Side-chain changes in a nanobody against a HicB antitoxin

The target is a bacterial HicB family antitoxin from a type II toxin-antitoxin system.

Target sequence: MTEAQRYPAHVFYSEEDEGFIAIAPDLPGCSAFGDTQEEAVGELRDAIVAWQMAARQAGNPVPEPSQPSSWARRAEMSSAK

Starting nanobody, numbered sequentially along its chain: EVQLLESGGGEVQPGGSLRLSCAASGFIIRYADMSWYRQAPGKQREWVSTIFSAGGIKYAESVKGRFTISRDNAKNTLYLQMSSLRAEDTAVYYCAKHPPSAGRIIPGRYAYWGQGTLVTVKP

All structures and binding effects described here are computed predictions, not experimental measurements.

The first variant changes F to N at position 52 in CDR2 and A to I at position 102 in CDR3, which is predicted to leave the nanobody a far weaker binder. In the starting design, F52 has no consistent contact, while A102 rests against the target's helical D46 and A47. The variant cannot be placed reliably. A branched isoleucine may crowd the helix, but the effects of the two changes cannot be separated. The starting sequence remains the working design.

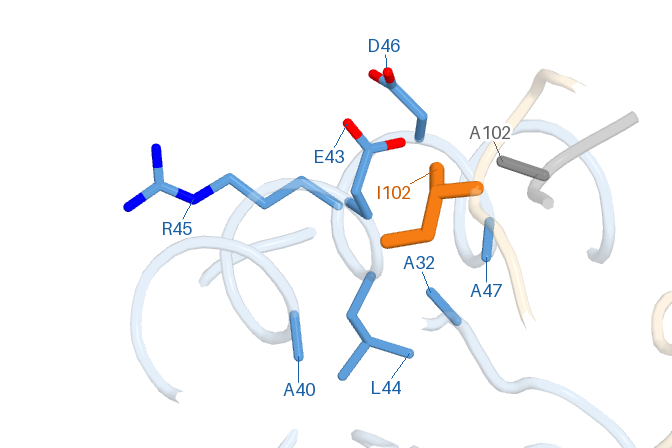
A to I at position 102, overlaid on the earlier pose, with the old side chain gray, the new one orange and target residues including D46 and A47 blue. Each close-up shows one of several predicted models, with close polar atoms joined by dashes; the description keeps to bonds found in a majority of the models.

Changing P to W at position 99 and Y to N at position 112, both in CDR3, makes predicted binding far weaker. P99 lies against target D17 and F33, and Y112 leans on target E16 while hydrogen bonding to its backbone. No dependable complex emerges for the variant. Tryptophan's bulk, asparagine's shorter reach or both could be responsible, and neither change is kept.

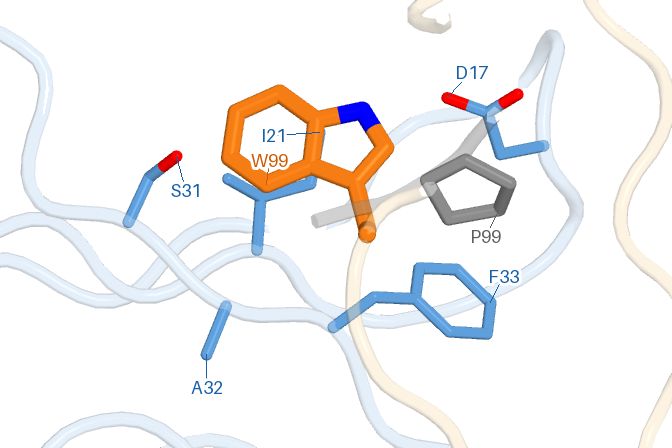
P to W at position 99, with target D17, I21 and F33.

With G to H at position 55 in CDR2, the variant's modeled binding falls below that of the working design. G55 only grazes the target's A54, and the histidine's contacts are uncertain. Glycine takes little room and permits backbone angles that other residues resist, so this loop may need its size or its flexibility. G55 stays.

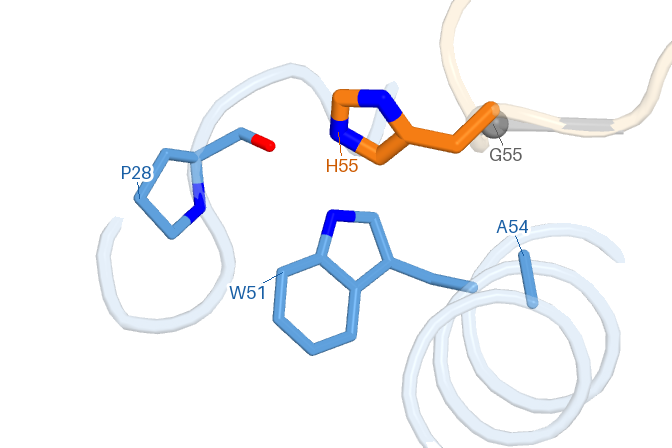
G to H at position 55, overlaid on the earlier pose, with target P28, W51 and A54.

Introducing A to N at position 102 lowers the binder's predicted affinity. The alanine's methyl group fits against target D46 and A47, whereas the asparagine variant has no well-defined placement. Since this change comes alone, it suggests that a larger, polar side chain suits that patch of helix poorly. The working design keeps alanine.

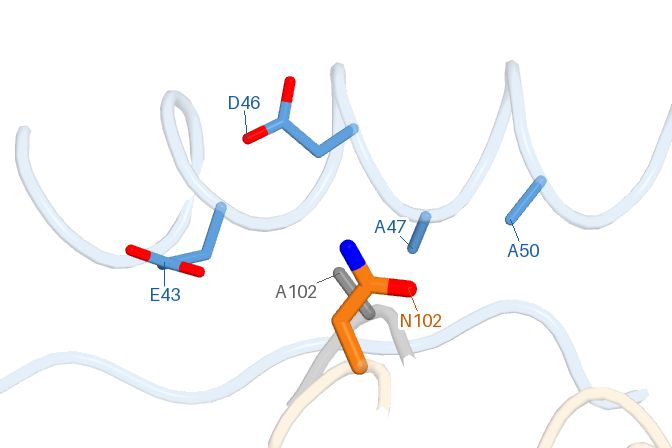
A to N at position 102, with target E43, D46, A47 and A50.

A variant with A to G at position 54 in CDR2 and P to L at position 99 is predicted to perform far worse than the working design. The binder's A54 touches target W51, and P99 meets target D17 and F33. The new contacts cannot be assigned. Glycine removes a nonpolar side chain and leucine releases proline's backbone constraint, so either could contribute. Both are discarded.

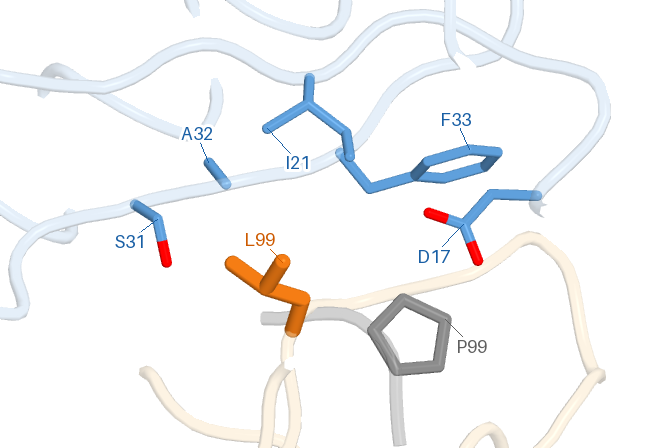
P to L at position 99, with target D17, I21 and F33.

The next change modeled is G to I at position 56 in CDR2, and it appears to enhance binding. Glycine makes no lasting contact, but isoleucine reaches A50 on the target's helix. Covering that small nonpolar side chain with a hydrocarbon group plausibly extends the buried surface. This variant becomes the working design.

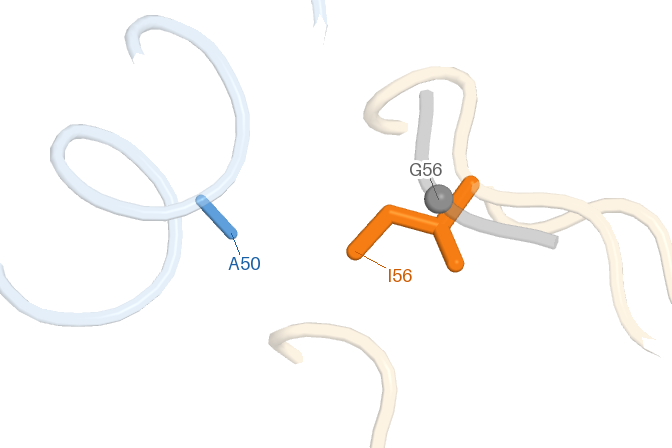
G to I at position 56, with target A50.

Changing P to G at position 100 in CDR3 is expected to leave a much weaker binder. P100 nestles against the target's strand residues I21, S31, A32 and F33, and its backbone hydrogen bonds to that of F33. The glycine variant finds no convincing fit. The proline ring probably both fills this site and holds the backbone in position for the bond, and it is retained.

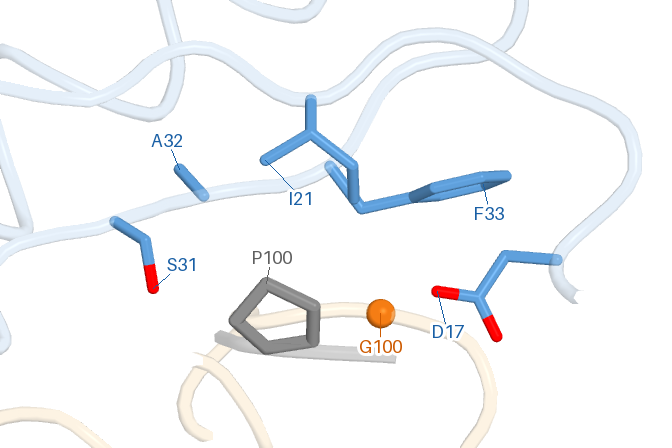
P to G at position 100, overlaid on the earlier pose, with target I21, S31, A32 and F33.

Changing A to V at position 54 makes computed binding far stronger. Alanine touches only target W51, while valine keeps that contact and also reaches target A47 and A50. Its extra methyl groups seem to fill a nonpolar space between the small alanines and the tryptophan ring on the helix. V54 joins I56 in the working design.

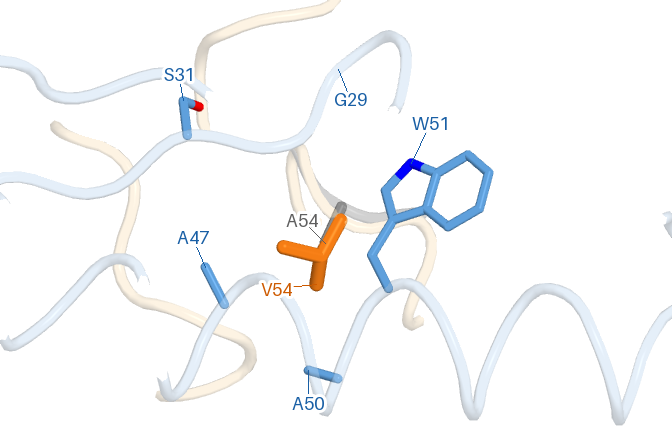
A to V at position 54, with target A47, A50 and W51.

The variant with V to G at position 54 greatly underperforms the working design in predicted binding. The packing against target A47, A50 and W51 disappears, and the glycine backbone instead hydrogen bonds to the backbone of target G29. That bond apparently cannot repay the loss of buried nonpolar surface, so valine stays.

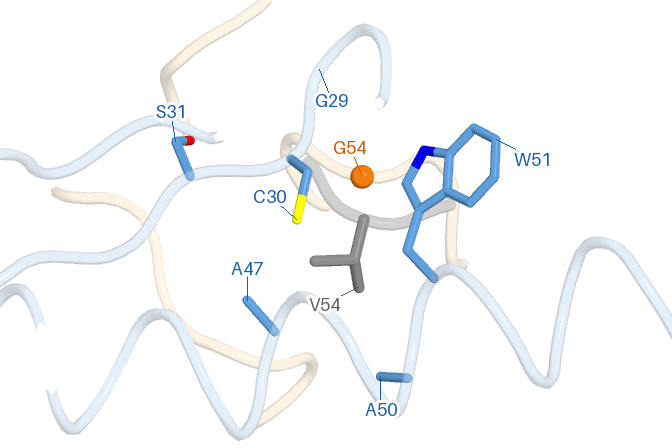
V to G at position 54, with target G29, A47, A50 and W51.

Introducing P to I at position 100 together with Y to I at position 112 sharply lowers predicted affinity. The proline sits on the target's strands around F33, and the tyrosine hydrogen bonds to the backbone of target E16. The variant's arrangement is unresolved. Isoleucine offers neither proline's ring nor tyrosine's hydroxyl, though the share of each loss is unknown. The pair is dropped.

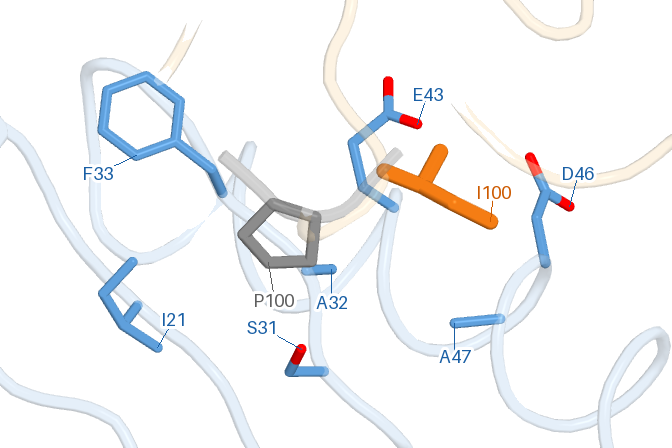
P to I at position 100, with target I21, S31, A32 and F33.

Against the target, the variant with P to H at position 99 is predicted to perform about on par with the working design. Histidine preserves the packing against target D17 and F33 and adds a hydrogen bond to the D17 backbone. The cost of taking a polar group out of water may offset that bond. Proline seems replaceable here, but the working design keeps it.

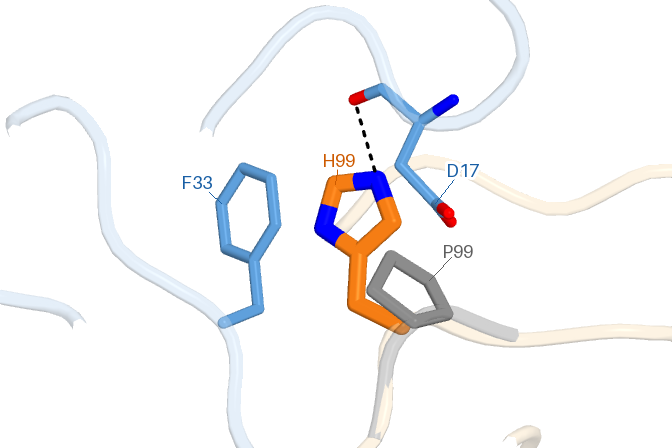
P to H at position 99, with target D17 and F33.

Modeled next are P to L at position 100 and R to N at position 104, both in CDR3, and they appear to impair binding severely. In the working design, P100 fits against the target's strands and R104 forms salt bridges with its helical E43 and D46. The variant gives no trustworthy structure. Short, neutral asparagine cannot replace that charge pairing, but losing the proline might alone explain the result. Neither change is carried forward.

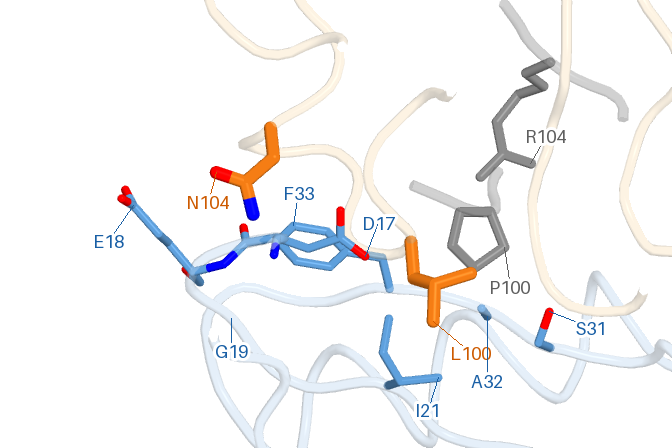
P to L at position 100 and R to N at position 104, overlaid on the earlier pose, with target D17, I21, S31 and F33.

Changing R to M at position 30 in CDR1 and Y to R at position 110 in CDR3 leaves a stronger predicted binder. M30 lies against target P28 and G29, as the arginine does. Y110 has no persistent contact, whereas R110 runs alongside target D17 and E18 and forms a salt bridge with E18. A positive charge beside this acidic stretch is a plausible source of the gain, although neither change is tested alone. Both enter the working design.

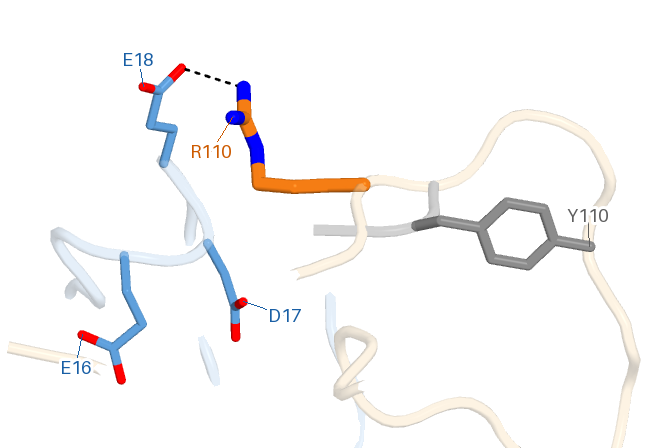
Y to R at position 110, with target E16, D17 and E18.

Changing P to W at position 100 makes modeled binding much weaker. Proline's close fit against target I21, S31, A32 and F33 gives way to a complex that cannot be predicted with confidence. Since tiny glycine and bulky tryptophan both fare badly, the site probably depends on proline's particular shape and rigidity. P100 stays.

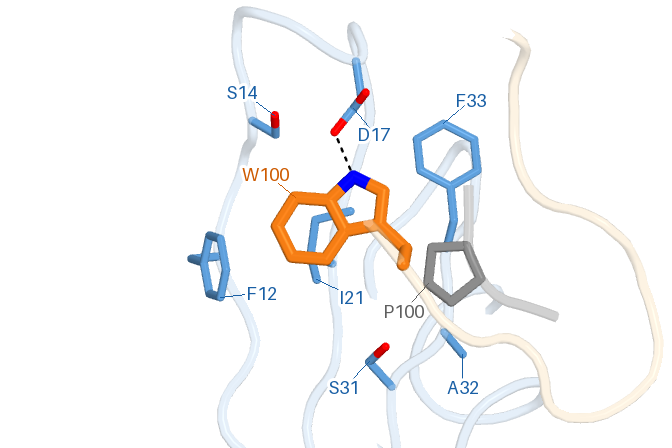
P to W at position 100, with target F12, I21, S31 and F33.

With Y to S at position 31 in CDR1 and P to L at position 100, predicted binding falls far short of the working design's. The binder's Y31 covers target I23, G29 and S31, and its backbone hydrogen bonds to that serine, which P100 also touches. The variant's contacts are unclear. A small side chain would cover less than the aromatic ring, but the accompanying loss of proline obscures its effect. Both changes are set aside.

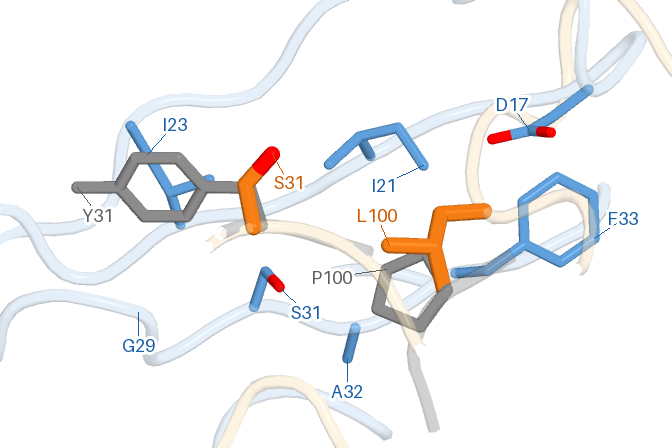
Y to S at position 31 and P to L at position 100, overlaid on the earlier pose, with target I21, I23, G29, S31 and F33.

Introducing P to A at position 99 keeps predicted affinity about the same. Alanine still touches target D17 and F33. Elsewhere, the binder's R110 loses its packing against target D17 and E18, with no evident net cost. Like histidine, alanine suggests that position 99 is more tolerant than position 100. The working design is unchanged.

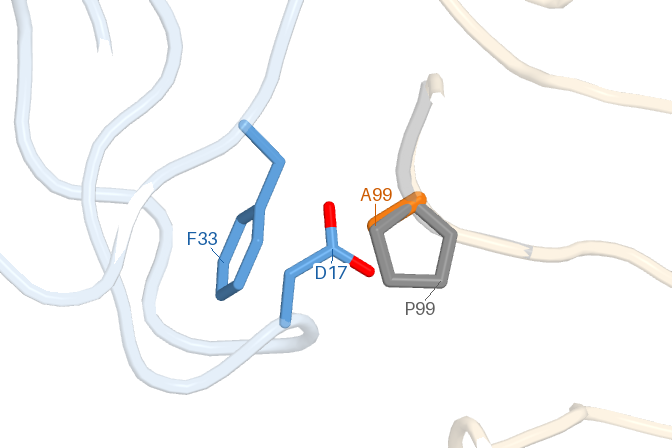
P to A at position 99, with target D17 and F33.

A variant with V to M at position 54 and P to F at position 100 is expected to perform far worse than the working design. Compact V54 fits among target A47, A50 and W51, and P100 sits on the target's strands. With the larger replacements, no clear binding arrangement emerges. Either may crowd its site, so methionine cannot be judged separately, and neither is adopted.

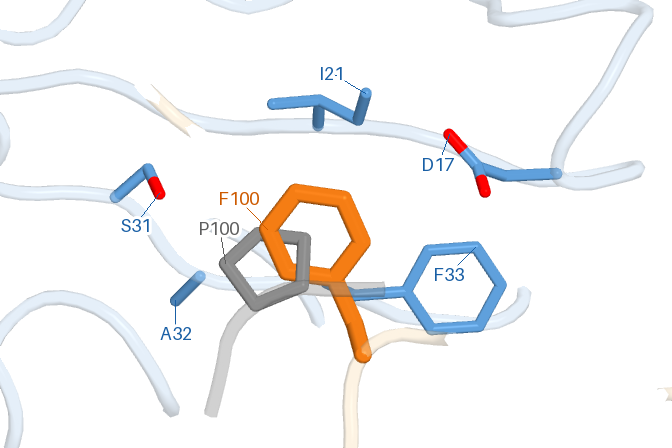
P to F at position 100, with target I21, S31, A32 and F33.

When I to L at position 56 is modeled, binding appears essentially unaffected. In the current working design, I56 only brushes the target's A50 and A54, while leucine settles against the target's M53 and A54. These equally sized nonpolar side chains seem to trade one modest contact for another, and isoleucine is kept.

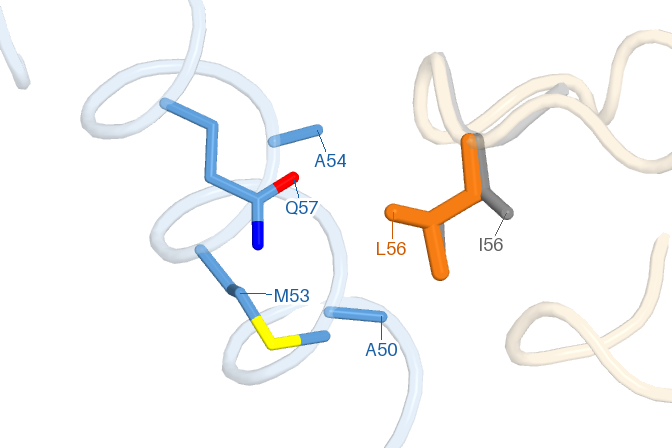
I to L at position 56, with target A50, M53, A54 and Q57.

The best design overall carries R to M at position 30, A to V at position 54, G to I at position 56 and Y to R at position 110. It is predicted to bind far better than the starting nanobody, and its interface is modeled with confidence.

Final sequence: EVQLLESGGGEVQPGGSLRLSCAASGFIIMYADMSWYRQAPGKQREWVSTIFSVGIIKYAESVKGRFTISRDNAKNTLYLQMSSLRAEDTAVYYCAKHPPSAGRIIPGRRAYWGQGTLVTVKP

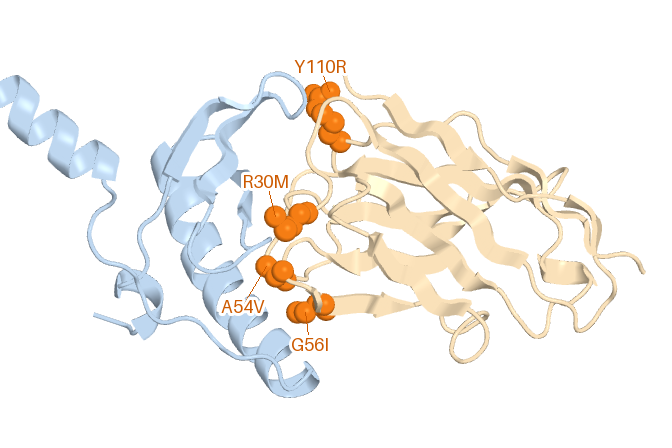
The whole final complex, with the target pale blue, the binder pale orange and the side chains that differ from the start as orange spheres.

Against this target, the predictions favor a binder with proline at position 100, seated on the target's strands and hydrogen bonded to the backbone of F33. Along the target's helix, they favor compact, nonpolar valine at binder position 54, isoleucine or leucine at 56, glycine at 55 and small alanine at 102. Position 99 accepts proline, histidine or alanine about equally.

The favored design also meets the target's acidic patches with positive charges: K97 at target E16 and D17, R104 at target E43 and D46, and R110 at target E18, this last gaining in company with M30. Binder Y31 and S53 engage target G29 and S31, and Y112 engages target E16, though no variant isolates their value. The predictions argue against replacing P100, removing the side chain at position 54, or placing larger polar residues at positions 55 and 102.